Interviewer: The target is a YopX protein domain-containing protein from metagenomes.

Its sequence: MNNIKFRQAIFLGDEFHHWHYWGFIDGAFIGPETNLSSTSEALKNSQMFTTLLDKNKARIYEGDKVKDWHNDYKAVVVEWDEGWSGFAPFINFTNHHQSDMTEVIGNIYESD

The starting nanobody, numbered sequentially along the chain: EVQLVESGGGLVQAGGSLRLSCVASGITLSNNLVAWYRQPPGNERDWVATIFRSLTGYADSVKGRFTVSRDNAKNTLYLQMNSLEPEDTATYYCWDFRNAIWGQGTLVTVSS

Predicted structure:
Amino acid sequence: MNNIKFRQAIFLGDEFHHWHYWGFIDGAFIGPETNLSSTSEALKNSQMFTTLLDKNKARIYEGDKVKDWHNDYKAVVVEWDEGWSGFAPFINFTNHHQSDMTEVIGNIYESD
Amino acid sequence: EVQLVESGGGLVQAGGSLRLSCVASGITLSNNLVAWYRQPPGNERDWVATIFRSLTGYADSVKGRFTVSRDNAKNTLYLQMNSLEPEDTATYYCWDFRNAIWGQGTLVTVSS
């Protein structure tokens, strides 16, 4: 399945305005929004879909803030981990976190 | 200077296989969003395959027959093409989304 999908944060001035969703759509790979920014800037503001859903069936993206109920609900930012080729906190060989036991509570662009 | 150089094209009979290479210089391909496109004679460039981190995506017309991969030590993107069909005849290009650059292309001709 082609699960390479992104959301790109679109700003008006310094303020977050909305998400532009891009990547694999309807059998084609669609690029980011570049009307107001370079491709490099658009990619910098894009967050990858992890292919995981939280306990409420919400899609979990890189840059989301999630809480794990076993750890006093302290928020953790979802980040790509080069060493494990996966998204912390959900992947490593000793990881006990399951995405369907977590909750998305914000992200690095909208919670600020 | 930033360059992408494709190679490995040629003439092959239907049912055959080829492996294309795309060697990058002046940029590092690891962690980049990179893709293969192809341009059939007299037609537009069509997306073929994309690799990003641990994920790959394929156009429906090549899924199951083509495999995209990357060798970070050689700074090289590969496209393994199996079970080739005459409709796969095209000039194949690699594309790096971050730098918005194309290679020069390598011609693949599949005879019946």

Designer: Every structure and binding outcome here is computed, not measured.

Interviewer: In CDR2, the binder's F52 rests against the target's F6 and M48. Which way does F52Y shift affinity?

Designer: Upward, by prediction, so it becomes the incumbent. Y52 keeps both contacts and adds the target's I4, though the binder's N31 loses a hydrogen bond to E82. The slightly longer aromatic side chain probably covers this hydrophobic patch better.

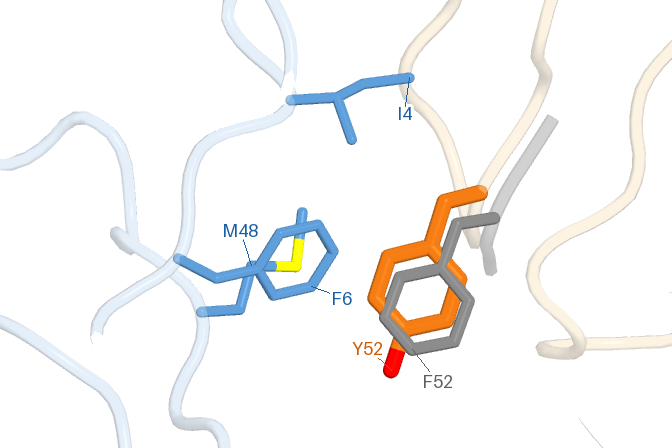
F52Y beside target I4, F6 and M48, with the old side chain gray, the new one orange and target residues blue. Throughout, dashed lines are the polar contacts of just the one model drawn; the text counts only contacts that most of the models share.

Interviewer: Next come Y52L and T56R, where T56 only grazes the target's M1, N2 and I4. Does the binder attach better?

Designer: No, it is predicted to attach far less well, and no reliable pose emerges. Losing the ring may matter, but either swap could be responsible.

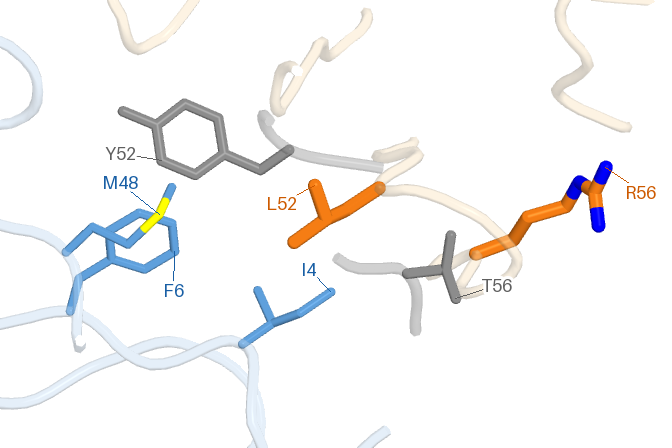
Y52L and T56R, with target I4, F6 and M48.

Interviewer: The binder's L55, also in CDR2, touches the target's I4 and M48. What happens with L55F?

Designer: Predicted affinity rises sharply, and we keep the swap. F55 holds those contacts and reaches the target's W80 and F87. A broad ring seems to bridge aliphatic and aromatic neighbors that leucine cannot span.

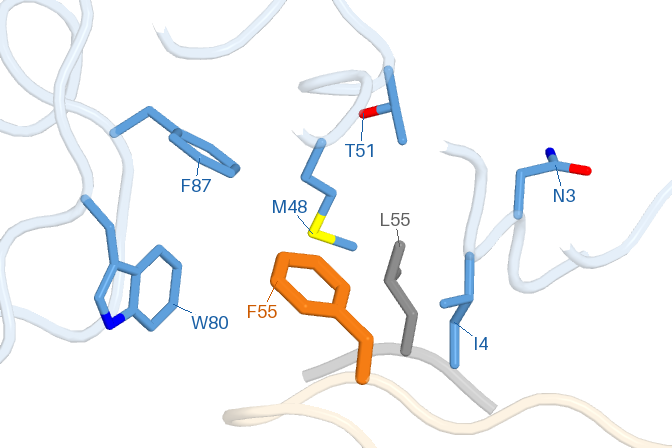
L55F among target I4, M48, W80 and F87.

Interviewer: Would you expect F55I, at that same spot, to help engagement?

Designer: No, it should hinder it badly. I55 retains only the target's M48, and the binder's Y52 loses I4. New contacts from the binder's F97 don't compensate. In this setting, the shorter, branched side chain apparently leaves the patch underfilled.

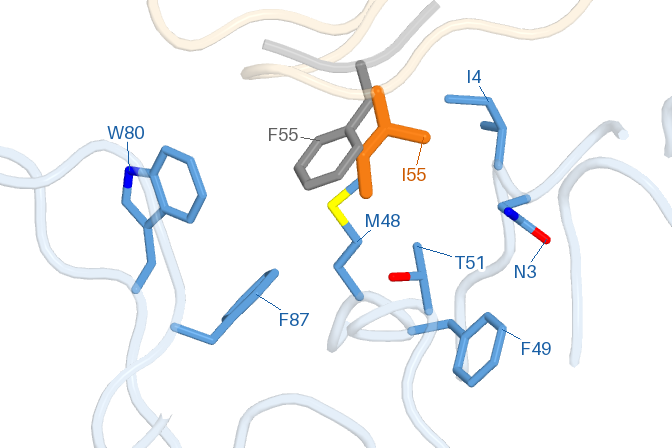
F55I near target I4, M48, W80 and F87.

Interviewer: The binder's L33, in CDR1, meets the target's F6 and W22, while S54 skims W80 and S85. Should L33F with S54P be avoided?

Designer: Yes, predicted binding drops steeply. F33 adds the target's F29 and P54 settles against W80, but the binder's T50 and F97 lose F29, and Y52 loses I4. The larger ring may displace its neighbors, or proline may strain CDR2.

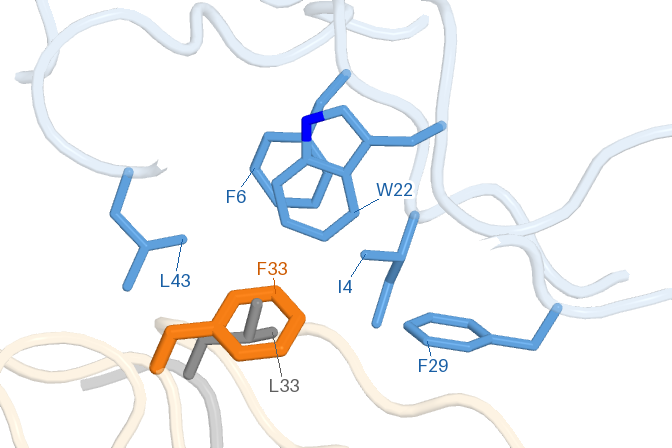
L33F with target F6, W22 and F29.

Interviewer: The binder's R53 forms a salt bridge with the target's E62 and lies against W80, beside the patch F55 covers. Rate R53G with F55S.

Designer: Very harmful, most likely, with no dependable pose. The pair removes both a charge partner and a large hydrophobic surface, and their shares of the loss can't be separated.

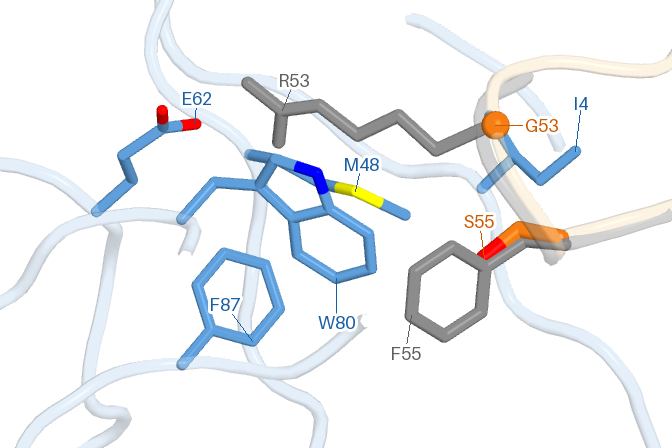
R53G and F55S laid onto the incumbent's pose, with target I4, M48, E62, W80 and F87.

Interviewer: Which way does affinity move if F55R alone replaces that ring?

Designer: Predicted affinity goes down. R55 still touches the target's I4 and M48 and hydrogen-bonds to the target backbone at N3, F49 and T50, but gives up W80 and F87. Those bonds seem not to repay the lost aromatic packing.

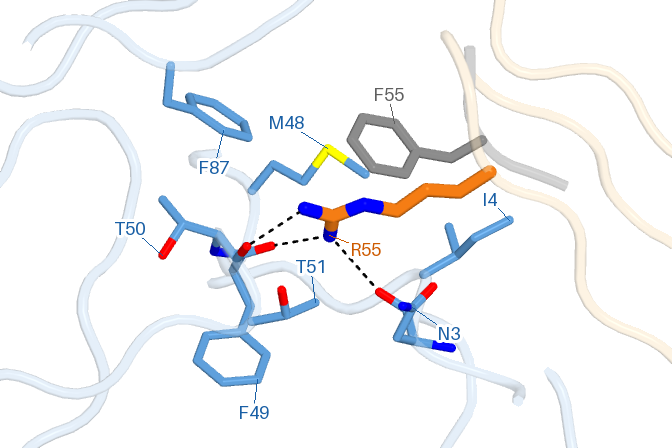
F55R with target N3, I4, M48, F49 and T50.

Interviewer: The incumbent's Y52 and F55 share the target's I4 and M48. Does it attach better with Y52F and F55M?

Designer: No, far less well in the prediction. F52 loses the target's I4, and M55 picks up N3 but misses W80 and F87. One swap undoes an earlier gain and the other removes a ring, so both plausibly contribute.

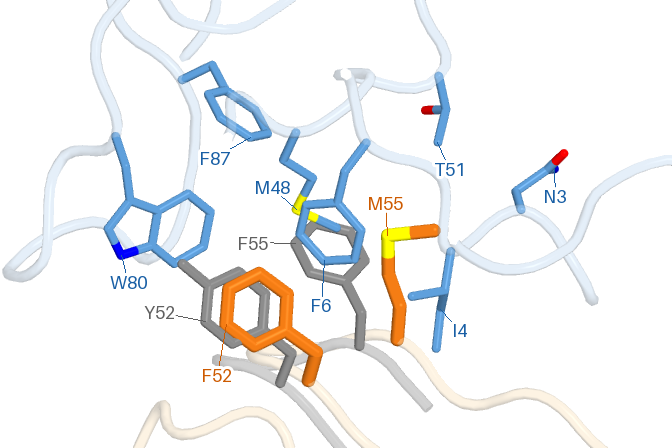
Y52F and F55M with target N3, I4, F6, M48, W80 and F87.

Interviewer: Now take R53K, at the salt bridge, with Y58N, where the binder's tyrosine brushes the target's F24. How does affinity change?

Designer: Predicted affinity falls. K53 stays against the target's W80 but loses the bridge to E62. N58 makes a backbone hydrogen bond to the target's N2, while Y52 loses I4. Positive charge alone may not replace arginine's reach, though Y58N could share the blame.

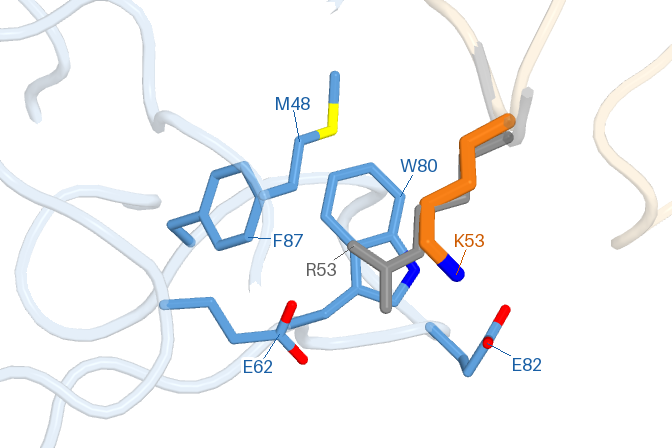
R53K near target E62 and W80.

Interviewer: At those same positions, would R53P with Y58I help?

Designer: No, it should greatly hinder engagement, and the complex can't be placed with confidence. Proline cannot form the salt bridge and restricts the backbone, but its effect isn't isolated here.

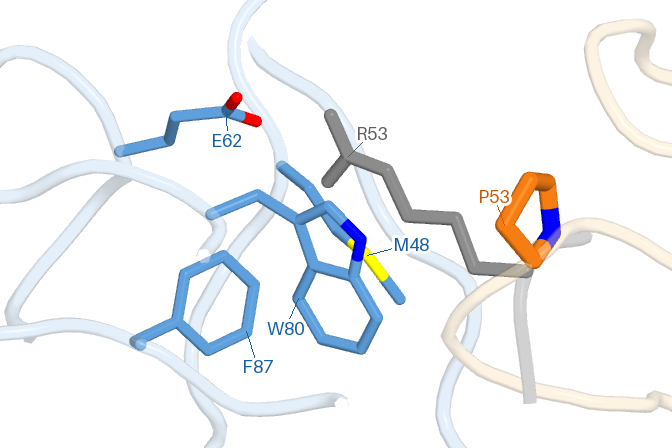
R53P laid onto the incumbent's pose, with target E62 and W80.

Interviewer: In CDR3, the binder's R98 lightly touches the target's S40 and L43. Should R98E be avoided?

Designer: Not necessarily. It is predicted to be neutral, so the incumbent stays. E98 leans on the target's L43. Tolerating a reversal suggests that charge matters little here.

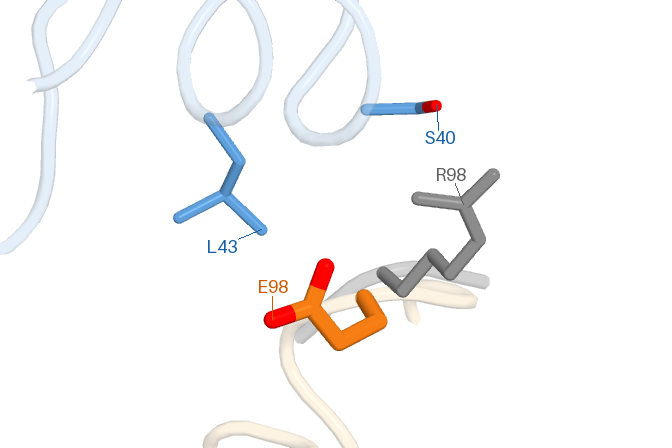
R98E beside target S40 and L43.

Interviewer: The binder's Y52 still contacts the target's I4, F6 and M48. How do you rate Y52V?

Designer: Most likely very harmful. V52 touches the same residues, so the contacts alone don't explain it. Perhaps a small side chain reaches them without filling the space between them.

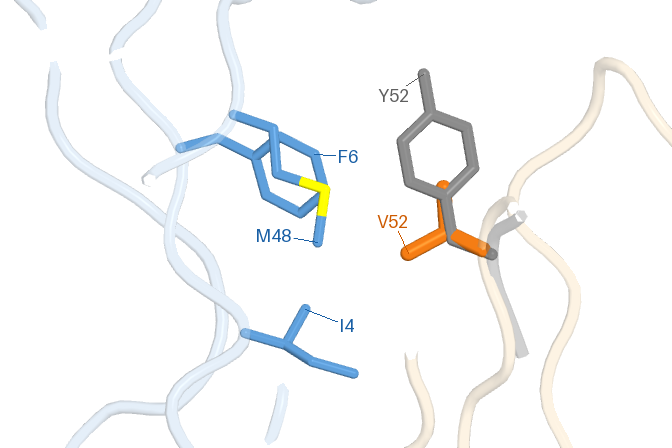
Y52V with target I4, F6 and M48.

Interviewer: The binder's G57 sits at the fringe of the target's N2 and I4, and R98 at that of S40 and L43. Which direction for G57T with R98N?

Designer: Affinity likely rises, and this candidate becomes the incumbent. T57 hydrogen-bonds to the target's N2 backbone and contacts I4 and F24, while N98 meets L43. The binder's L33 gains F24 and L43, its T50 trades I4 and F29 for F24, and F55 loses F87. Threonine's hydroxyl and methyl plausibly suit this mix of exposed backbone and nonpolar surface, but neither swap is tested alone.

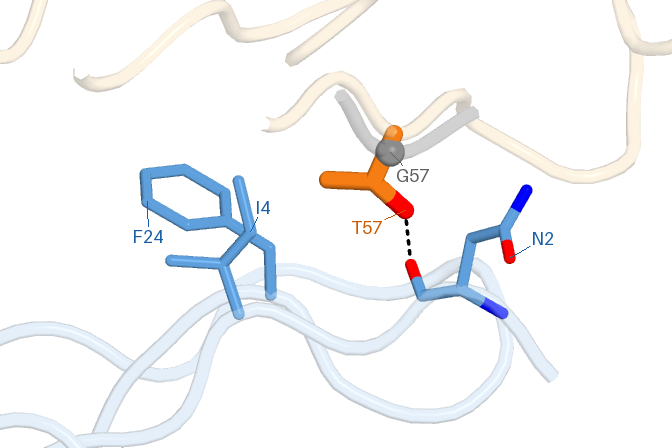
G57T with target N2, I4 and F24.

Interviewer: Consider R53D with N98R, changing the partner of the target's E62 and the residue against L43. Does the binder attach better?

Designer: No, the prediction is far worse and gives no trustworthy pose. Earlier incumbents tolerate R98, so I suspect D53, which would put a negative charge near the target's E62. The pairing leaves that unproven.

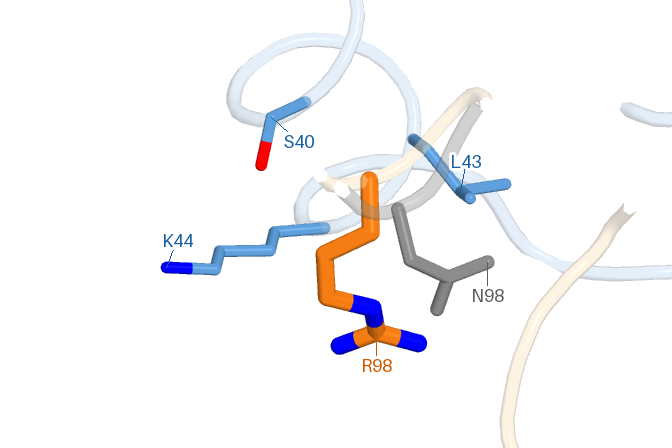
N98R laid onto the incumbent's pose, with target S40, L43 and K44.

Interviewer: The binder's F97, in CDR3, contacts the target's W22, F24, F29 and T39. What does F97I do?

Designer: Predicted affinity holds steady, and the swap isn't kept. I97 retains the target's F24 and F29. The binder's A35 and Y37 gain F24, while its W47 loses A28 and F29. The interface seems to rearrange around a smaller hydrophobic residue at little cost.

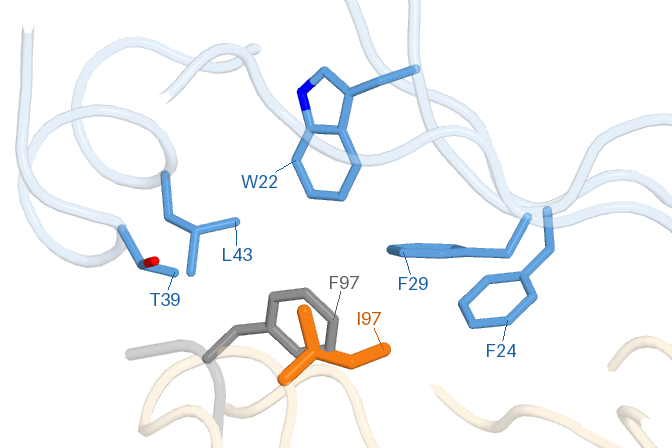
F97I among target W22, F24, F29 and T39.

Interviewer: The binder's F55 now touches the target's I4, M48 and W80, and A59 just grazes G27. Would F55I with A59I help?

Designer: No, predicted engagement is about unchanged, so the incumbent stays. I55 contacts the target's N2, I4 and M48, I59 remains marginal, and the binder's T56 gains a backbone hydrogen bond to N2. F55I alone is very costly in the earlier incumbent, so context evidently matters. A59I, T57 or N98 might cushion it.

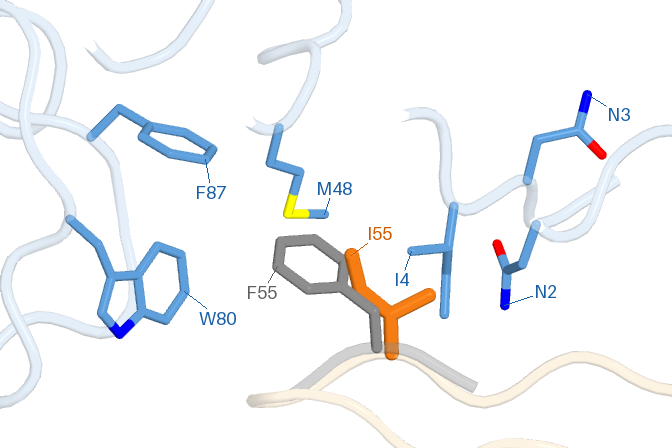
F55I with target N2, I4, M48 and W80.

Interviewer: Which design is best overall?

Designer: The one carrying F52Y, L55F, G57T and R98N. It is predicted to bind far better than the start, with a confidently modelled interface.

Its sequence: EVQLVESGGGLVQAGGSLRLSCVASGITLSNNLVAWYRQPPGNERDWVATIYRSFTTYADSVKGRFTVSRDNAKNTLYLQMNSLEPEDTATYYCWDFNNAIWGQGTLVTVSS

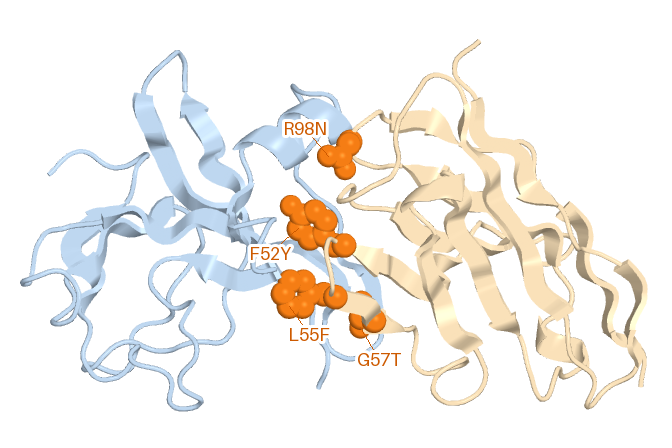
The final complex, with the target pale blue, the binder pale orange and the changed side chains as orange spheres.

Interviewer: What does this target want from a binder?

Designer: The predictions favor aromatic rings in CDR2 over the target's hydrophobic patch: tyrosine at 52 against I4, F6 and M48, and phenylalanine at 55 reaching W80. They favor keeping arginine at 53 opposite the target's E62, although every loss there comes with a second swap. Threonine at 57, introduced with asparagine at 98, links to the target's N2 backbone.

The binder's L33, W47 and F97 cover the target's aromatic surface around W22, F24 and F29. Position 97 also accepts isoleucine, and 98 tolerates either charge.

The predictions argue against small aliphatic residues at 52, arginine at 55, and pairing L33F with S54P. Dropping the ring at 55 is usually costly, with isoleucine tolerated only alongside other swaps.